# A helical minibinder against Paramecium programmed cell death protein 5

Target, programmed cell death protein 5 from Paramecium: MDQLDQKQLEQLKQQQAQKEQMEEIKKSILTQILTPEAKQRLANIKLVKPEKAELIEVQLCQWAKQGKITNQLSEDELIKLLEAAEGQKKQETKVTFQRRKLSSDDDDDI

Starting binder, 79 residues: SRILRALARRLQIAIRRFYAKNKAYNEAILDAVERARRASGEERERLERRIRYLQERQQRMLDAFYDYSGPIMMQILQQ

The predicted pose of the binder on its target:
Amino acid sequence: MDQLDQKQLEQLKQQQAQKEQMEEIKKSILTQILTPEAKQRLANIKLVKPEKAELIEVQLCQWAKQGKITNQLSEDELIKLLEAAEGQKKQETKVTFQRRKLSSDDDDDI
Amino acid sequence: SRILRALARRLQIAIRRFYAKNKAYNEAILDAVERARRASGEERERLERRIRYLQERQQRMLDAFYDYSGPIMMQILQQ
Repeated sequence: MDQLDQKQLEQLKQQQAQKEQMEEIKKSILTQILTPEAKQRLANIKLVKPEKAELIEVQLCQWAKQGKITNQLSEDELIKLLEAAEGQKKQETKVTFQRRKLSSDDDDDI
Repeated sequence: SRILRALARRLQIAIRRFYAKNKAYNEAILDAVERARRASGEERERLERRIRYLQERQQRMLDAFYDYSGPIMMQILQQ
């Protein structure tokens, strides 16, 4: 009884503390490496697509820790990464035409 | 550009695979946790070892994803 409960409580407590610490470190890093416009854009995207935003945040933090960020990332650069990662909006078009996506083709229409 | 589209496609495939694998790990871990809460003795110990094993594999999969995807994302920014 108390061994199992105490072990579960300790694991939950450590997980919560670790999550809070990681979130504060992430916020600090992102504030340093994103322009204000990029930071605001990422916050807005996190409201709509939280999984995609988290994926990008983790990558940005890894680059910062590796010393690969020499200048702040701009809003345009952030959008470029997000659009490249966002293939789900294009799923239906891929059904048709991996070899030609030029609109003129269409397929013969399509 | 053609290079940018190829990089984006590689990234999108990797992300889709990552989400599918991560979801499967999350579901397996949750199931093992719920069963461990109801078990005792040797069965509970076995389930706790399985939870740690699944968490370790999930972490390795996450590390591999970013090792693969990071350079692709950097190349995208350089286009």

The site was largely helical, with the target's nonpolar Leu55, Val58, Trp63, Leu81, Ala84 and Ala85 lying among its polar Glu51, Gln59 and Gln62. Two binder helices met this surface. All structures and outcomes described here were computed, and none was measured. Each design was built on the current lead, initially the starting binder, and only improvements were carried forward.

## Around the target's Trp63 and Gln59

Replacing Ile15 with Leu and Leu77 with Thr in the binder was expected to lower affinity sharply. Ile15 had touched target Leu55 and Ala85, and Leu77 had rested against target Trp63, Glu77 and Leu81. The variant could not be placed reliably. A small polar threonine may suit that mostly greasy patch poorly, but either replacement could have been responsible.

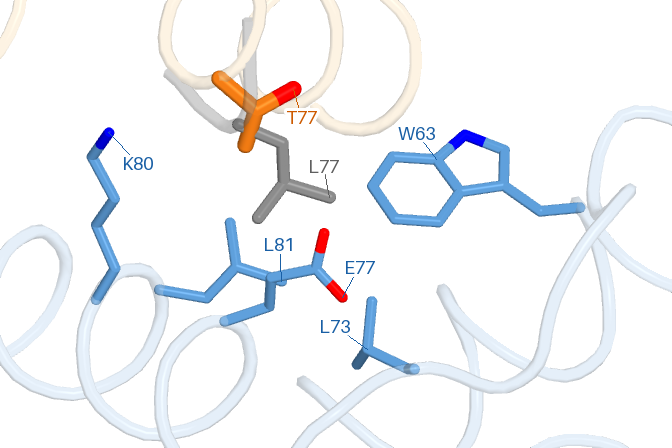
Leu77 to Thr, overlaid on the earlier pose near target Trp63, Glu77 and Leu81, with the old side chain gray, the new orange and the target's residues blue. Throughout, dashed lines are the polar contacts of just the one model drawn; a bond that most other predictions lack is treated as absent in the text.

Tyr66 to Leu made the binder a better predicted partner, and this design became the current lead. Leucine gave up a hydrogen bond to the target's Leu55 backbone but still met its Val58, Gln59 and Gln62. The binder shifted, bringing its Phe18 onto target Leu55 and its Ser69 into a hydrogen bond with target Gln59. The smaller side chain probably let the helices settle more favorably.

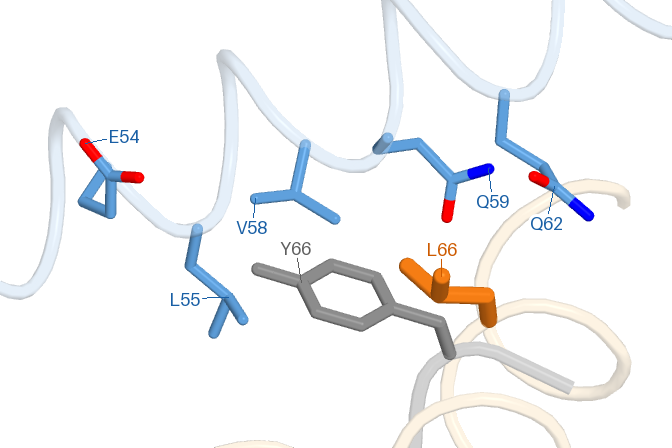
Tyr66 to Leu beside target Leu55, Val58, Gln59 and Gln62.

Gly70 to Ile was predicted to be highly detrimental to binding. The glycine backbone had hydrogen-bonded to target Gln59, and with isoleucine no convincing complex emerged. So close an approach presumably left no room for a branched side chain.

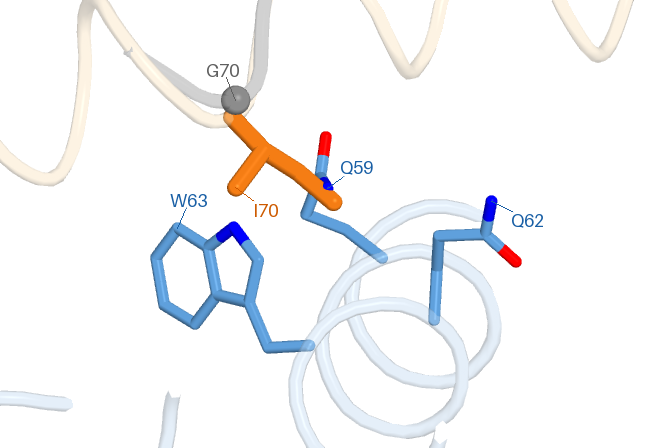
Gly70 to Ile, overlaid on the earlier pose near target Gln59, Gln62 and Trp63.

## The periphery and the target's Ala84

The modelled effect of Glu56 to Arg was to leave binding about as it was. Neither side chain, on the binder's second helix, made lasting contact with the target, which may be why the charge reversal mattered little.

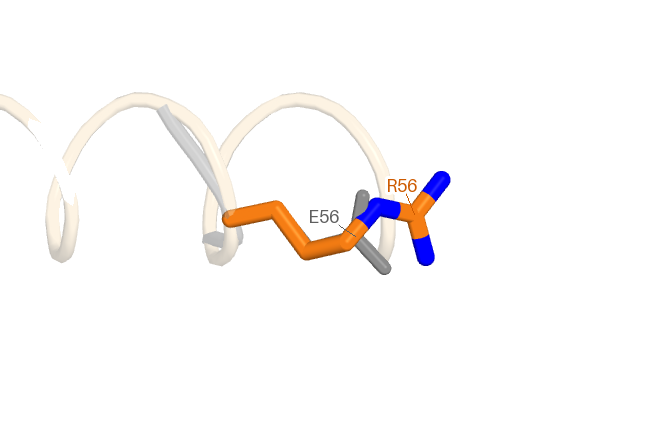
Glu56 to Arg, with the old binder overlaid on the new pose and no target residue close enough to draw.

Computationally, the binder carrying Ala8 to Gly bound less well than the current lead. The alanine methyl on the first helix had sat against target Ala84, which glycine only grazed. The pose moved: binder Leu11 left target Ala84, and binder Gln12 lost both its hydrogen bond to that residue's backbone and its contact with target Ala85. Lost packing and glycine's poor helix propensity could both have contributed.

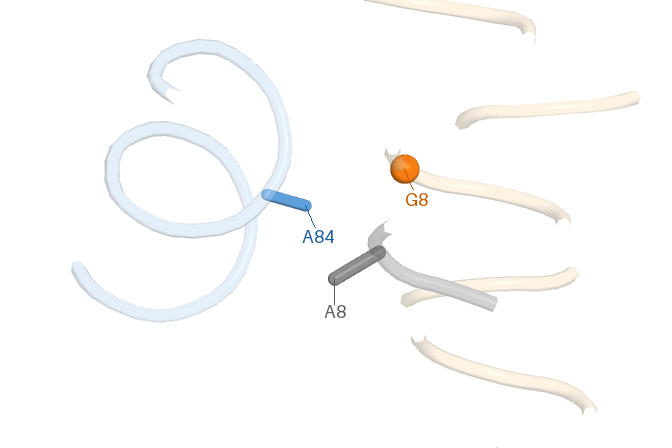
Ala8 to Gly opposite target Ala84.

## The second helix, along the target's Leu55 and Trp63

For the design combining Lys23 to Arg with Phe65 to Tyr, binding was expected to be stronger, and both replacements were kept. Binder position 23 made no lasting contact before or after, and either ring at 65 lay on target Leu55. The binder's Ser69 and Gly70 actually lost their hydrogen bonds to target Gln59, and its Met73 left target Ile56. The contacts did not explain the gain, and neither replacement could be credited alone.

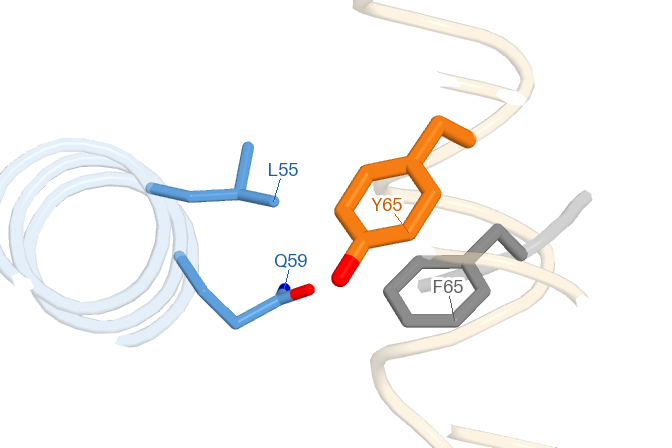
Phe65 to Tyr near target Leu55 and Gln59.

Met73 to Tyr in the binder was expected to leave affinity essentially intact. The ring kept methionine's contacts with target Gln59, Trp63 and Leu81 and also reached Ile56 and Ala85. Hydrogen bonds formed from binder Leu66 and Ser69 to target Gln59 and from binder Asp67 to target Gln62, while binder Tyr19 lost one to the target's Lys52 backbone. The added contacts brought no clear benefit, so methionine stayed.

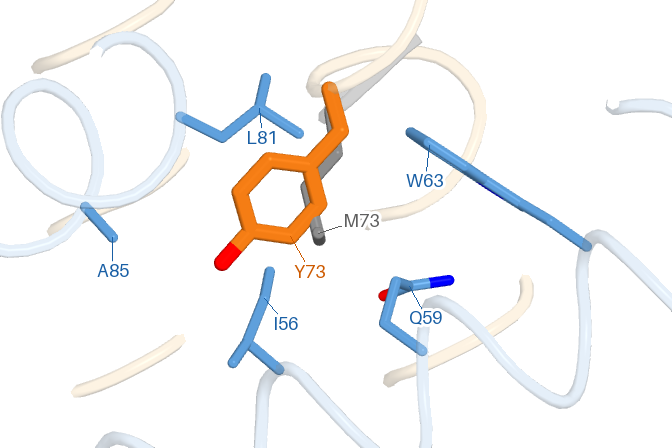
Met73 to Tyr among target Ile56, Gln59, Trp63, Leu81 and Ala85.

Arg16 to Ile together with Tyr65 to Phe made the binder a poorer predicted partner. Position 16 had no persistent contact either way, and the ring at 65 remained on target Leu55. The binder's Ser69, Gly70 and Met73 regained the contacts lost when Tyr65 arrived. Both comparisons thus pointed toward tyrosine at 65, although each included a second replacement and the contacts offered no reason.

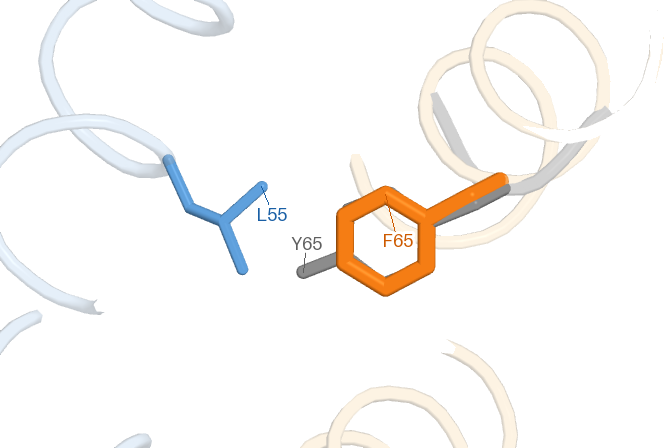
Tyr65 to Phe at target Leu55, with the old binder overlaid on the new pose.

Leu77 to Gln was predicted to be severely detrimental relative to the current lead. Leucine had covered target Trp63, Glu77 and Leu81, whereas the glutamine variant found no dependable pose. This time position 77 changed alone, supporting the idea that the patch needs a hydrophobic partner.

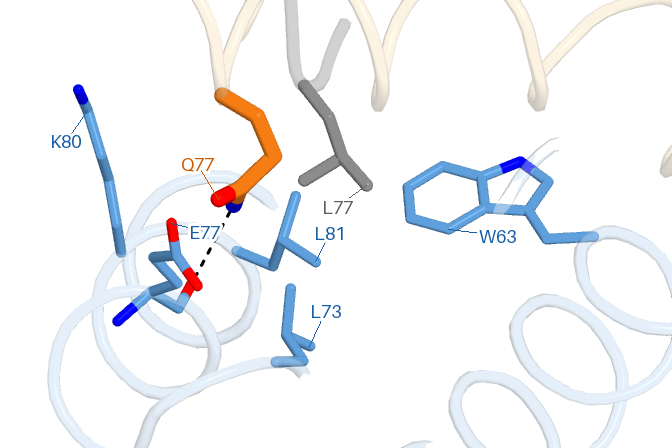
Leu77 to Gln near target Trp63, Leu73, Glu77 and Leu81.

## Outlying positions and the target's Ala84 to Gly87 stretch

What Tyr68 to Phe did to predicted binding was negligible. Although close in sequence to the binder's interface residues, neither ring engaged the target consistently, so the hydroxyl appeared dispensable.

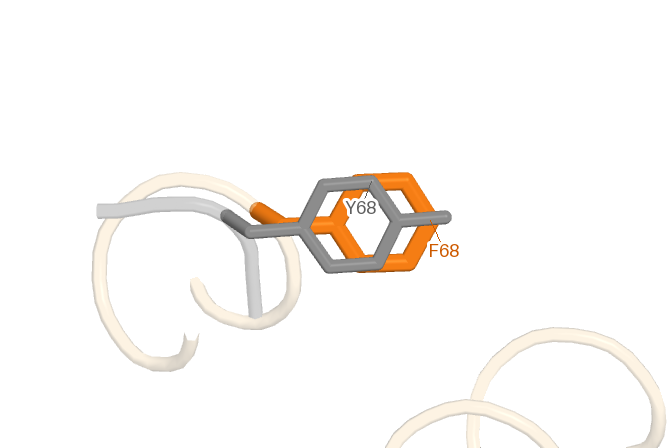
Tyr68 to Phe, with no target residue close enough to draw.

In the computation, the binder carrying Arg17 to Asp bound comparably to the current lead. This first-helix position had no stable partner on the target with either charge.

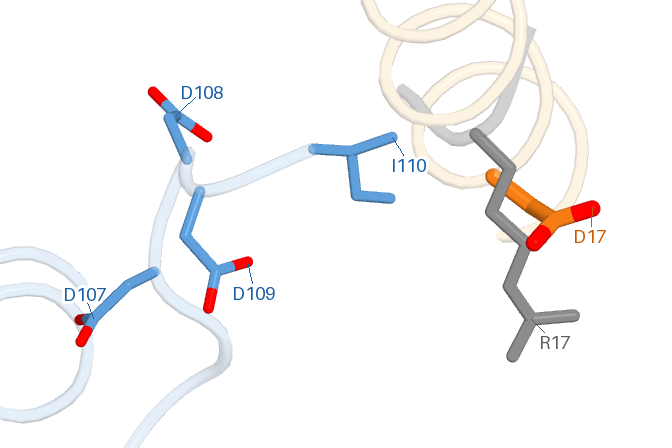
Arg17 to Asp with target Asp107, Asp108, Asp109 and Ile110.

For the Gln12 to Met design, binding was expected to be far weaker. Glutamine had hydrogen-bonded to the target's Ala84 backbone and leaned on its Ala85 and Gly87. Methionine kept only the Gly87 contact. It is similar in size but cannot donate that hydrogen bond, the likely cause of the loss. The return of the bond between binder Gly70 and target Gln59 did not compensate.

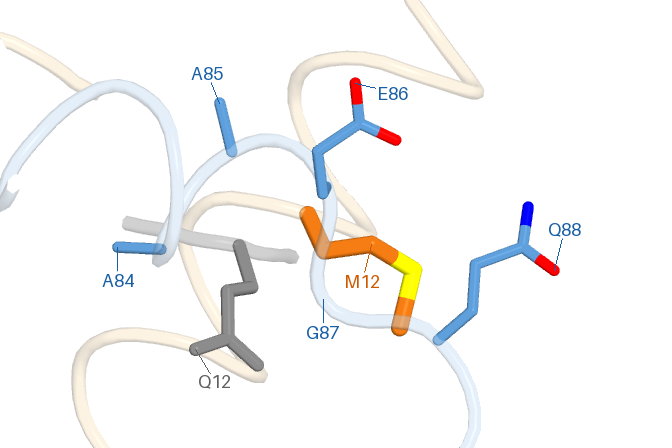
Gln12 to Met beside target Ala84, Ala85, Glu86 and Gly87.

Arg52 to Tyr in the binder was expected to leave affinity much the same. Neither residue held a contact with the target from this part of the second helix, and arginine was retained.

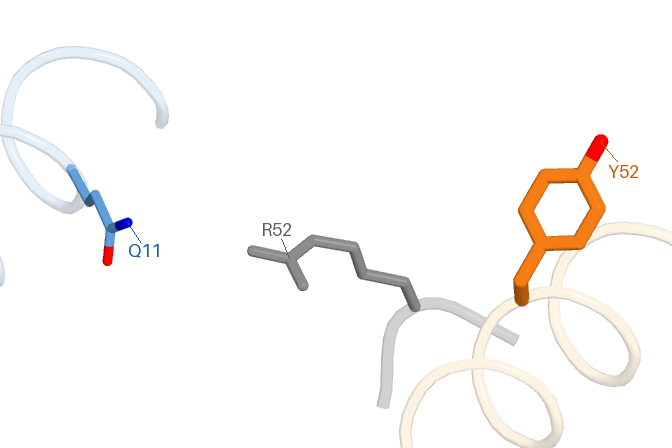
Arg52 to Tyr with target Gln11.

## The target's Glu51 to Gln62 stretch and its surroundings

Lys21 to Val with Leu66 to Val made the binder bind far worse in the prediction. Lys21 had no regular target contact, whereas Leu66 had met target Val58, Gln59 and Gln62. No trustworthy pose remained. Valine may be too short at 66, but it also favors helices poorly and could have done harm at either position.

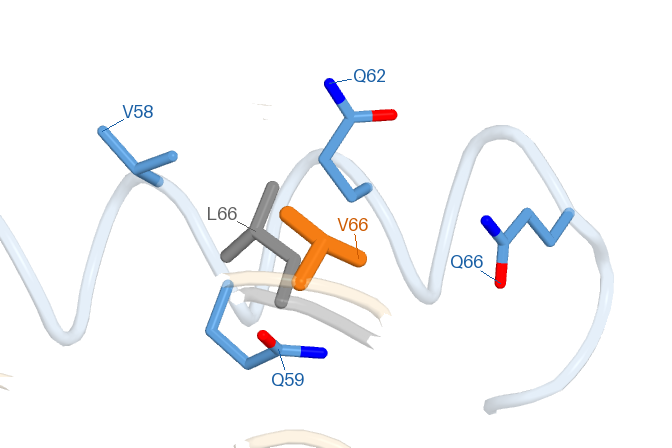
Leu66 to Val near target Val58, Gln59, Gln62 and Gln66.

Arg17 to Tyr was predicted to be detrimental to binding. Where arginine had been unengaged, tyrosine met target Phe97 and Leu102, outside the main site. The pose changed, and binder Tyr19 lost its hydrogen bonds to the target's Glu51 and Lys52 backbone and its packing against Leu55. Since aspartate had been tolerated, the ring's new contacts were a likelier cause than the loss of arginine.

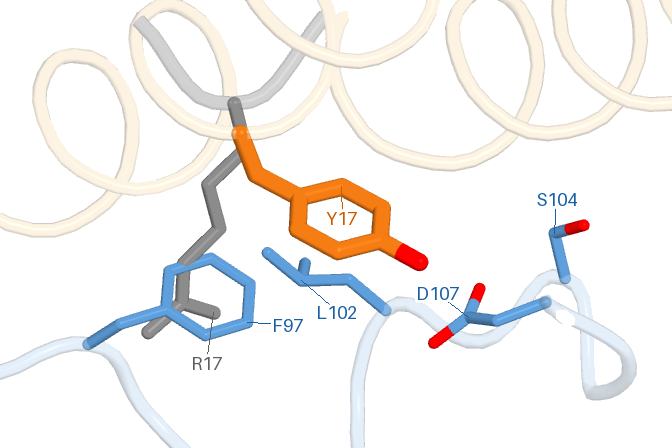
Arg17 to Tyr near target Phe97 and Leu102, with the old binder overlaid on the new pose.

The computed effect of Tyr19 to Leu was to strengthen binding, and this design became the current lead. Leucine still touched target Glu51 and Leu55, without tyrosine's hydrogen bonds to the backbone. Binder Ile15 now reached target Lys52, binder Gly70 bonded to target Gln59 again, and the Arg23 introduced earlier formed a salt bridge with target Glu51. As at position 66, a more compact side chain seemed to let neighbors engage.

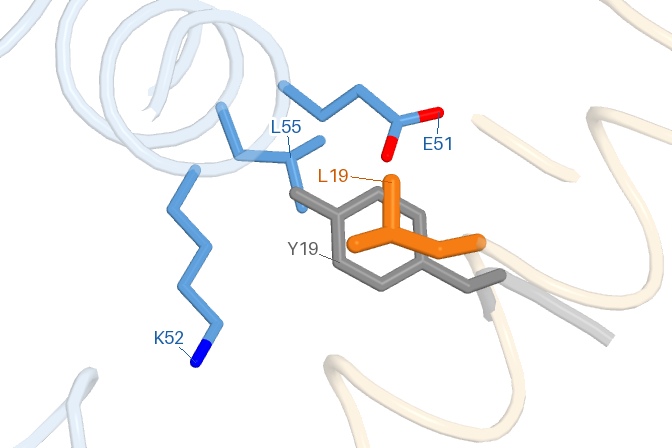
Tyr19 to Leu beside target Glu51, Lys52 and Leu55.

Computationally, the binder carrying Leu4 to Gln and Leu66 to Phe bound less favorably than the current lead. Binder Leu4 had only brushed target Lys80, and glutamine held no contact. Phenylalanine met target Val58, Gln59 and Gln62 just as leucine had. An oversized ring would fit the earlier result with Tyr66, but the two replacements were not separated.

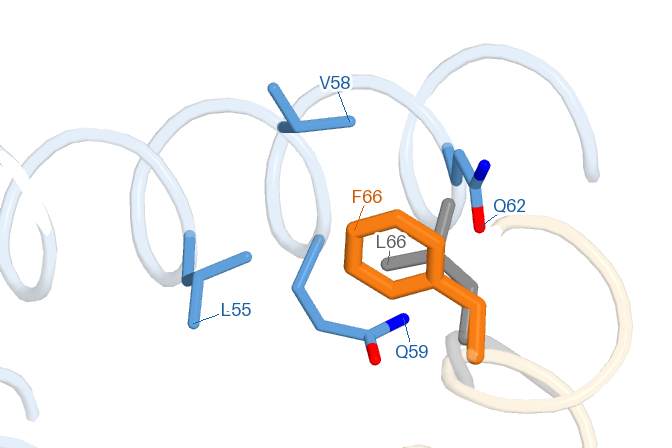
Leu66 to Phe near target Leu55, Val58, Gln59 and Gln62.

## The whole interface

The best design carried Tyr19 to Leu, Lys23 to Arg, Phe65 to Tyr and Tyr66 to Leu. It was predicted to bind far better than the starting binder, with a confidently modelled interface.

Final sequence: SRILRALARRLQIAIRRFLAKNRAYNEAILDAVERARRASGEERERLERRIRYLQERQQRMLDAYLDYSGPIMMQILQQ

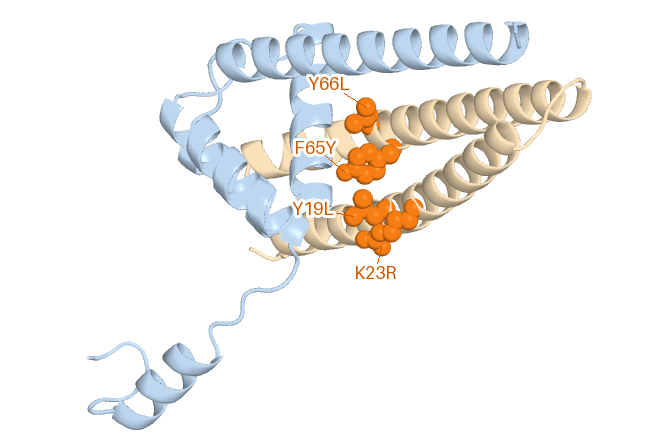
The final complex, with the target pale blue, the binder pale orange and the side chains that differ from the start as orange spheres.

On the binder's first helix, the predictions favored alanine at 8 and a hydrogen-bonding glutamine at 12 against target Ala84, with binder Leu11 alongside. Binder Ile15, Phe18 and Leu19 gathered around target Leu55, while binder Arg23 paired with target Glu51.

On the second helix, they favored an aromatic ring at 65, tentatively tyrosine, leucine at 66, and glycine at 70 beside target Gln59. The target's Trp63 and Leu81 patch accepted methionine or tyrosine at binder position 73 and preferred hydrophobic leucine at 77.

The predictions argued against bulk at binder position 70, polar residues at 77, glycine at 8, methionine at 12 and tyrosine at 17, and less certainly against valine or phenylalanine at 66. Fit appeared to matter more than accumulating hydrogen bonds: the one from Gln12 seemed important, but those from the tyrosines at 19 and 66 were worth trading for leucine's shape.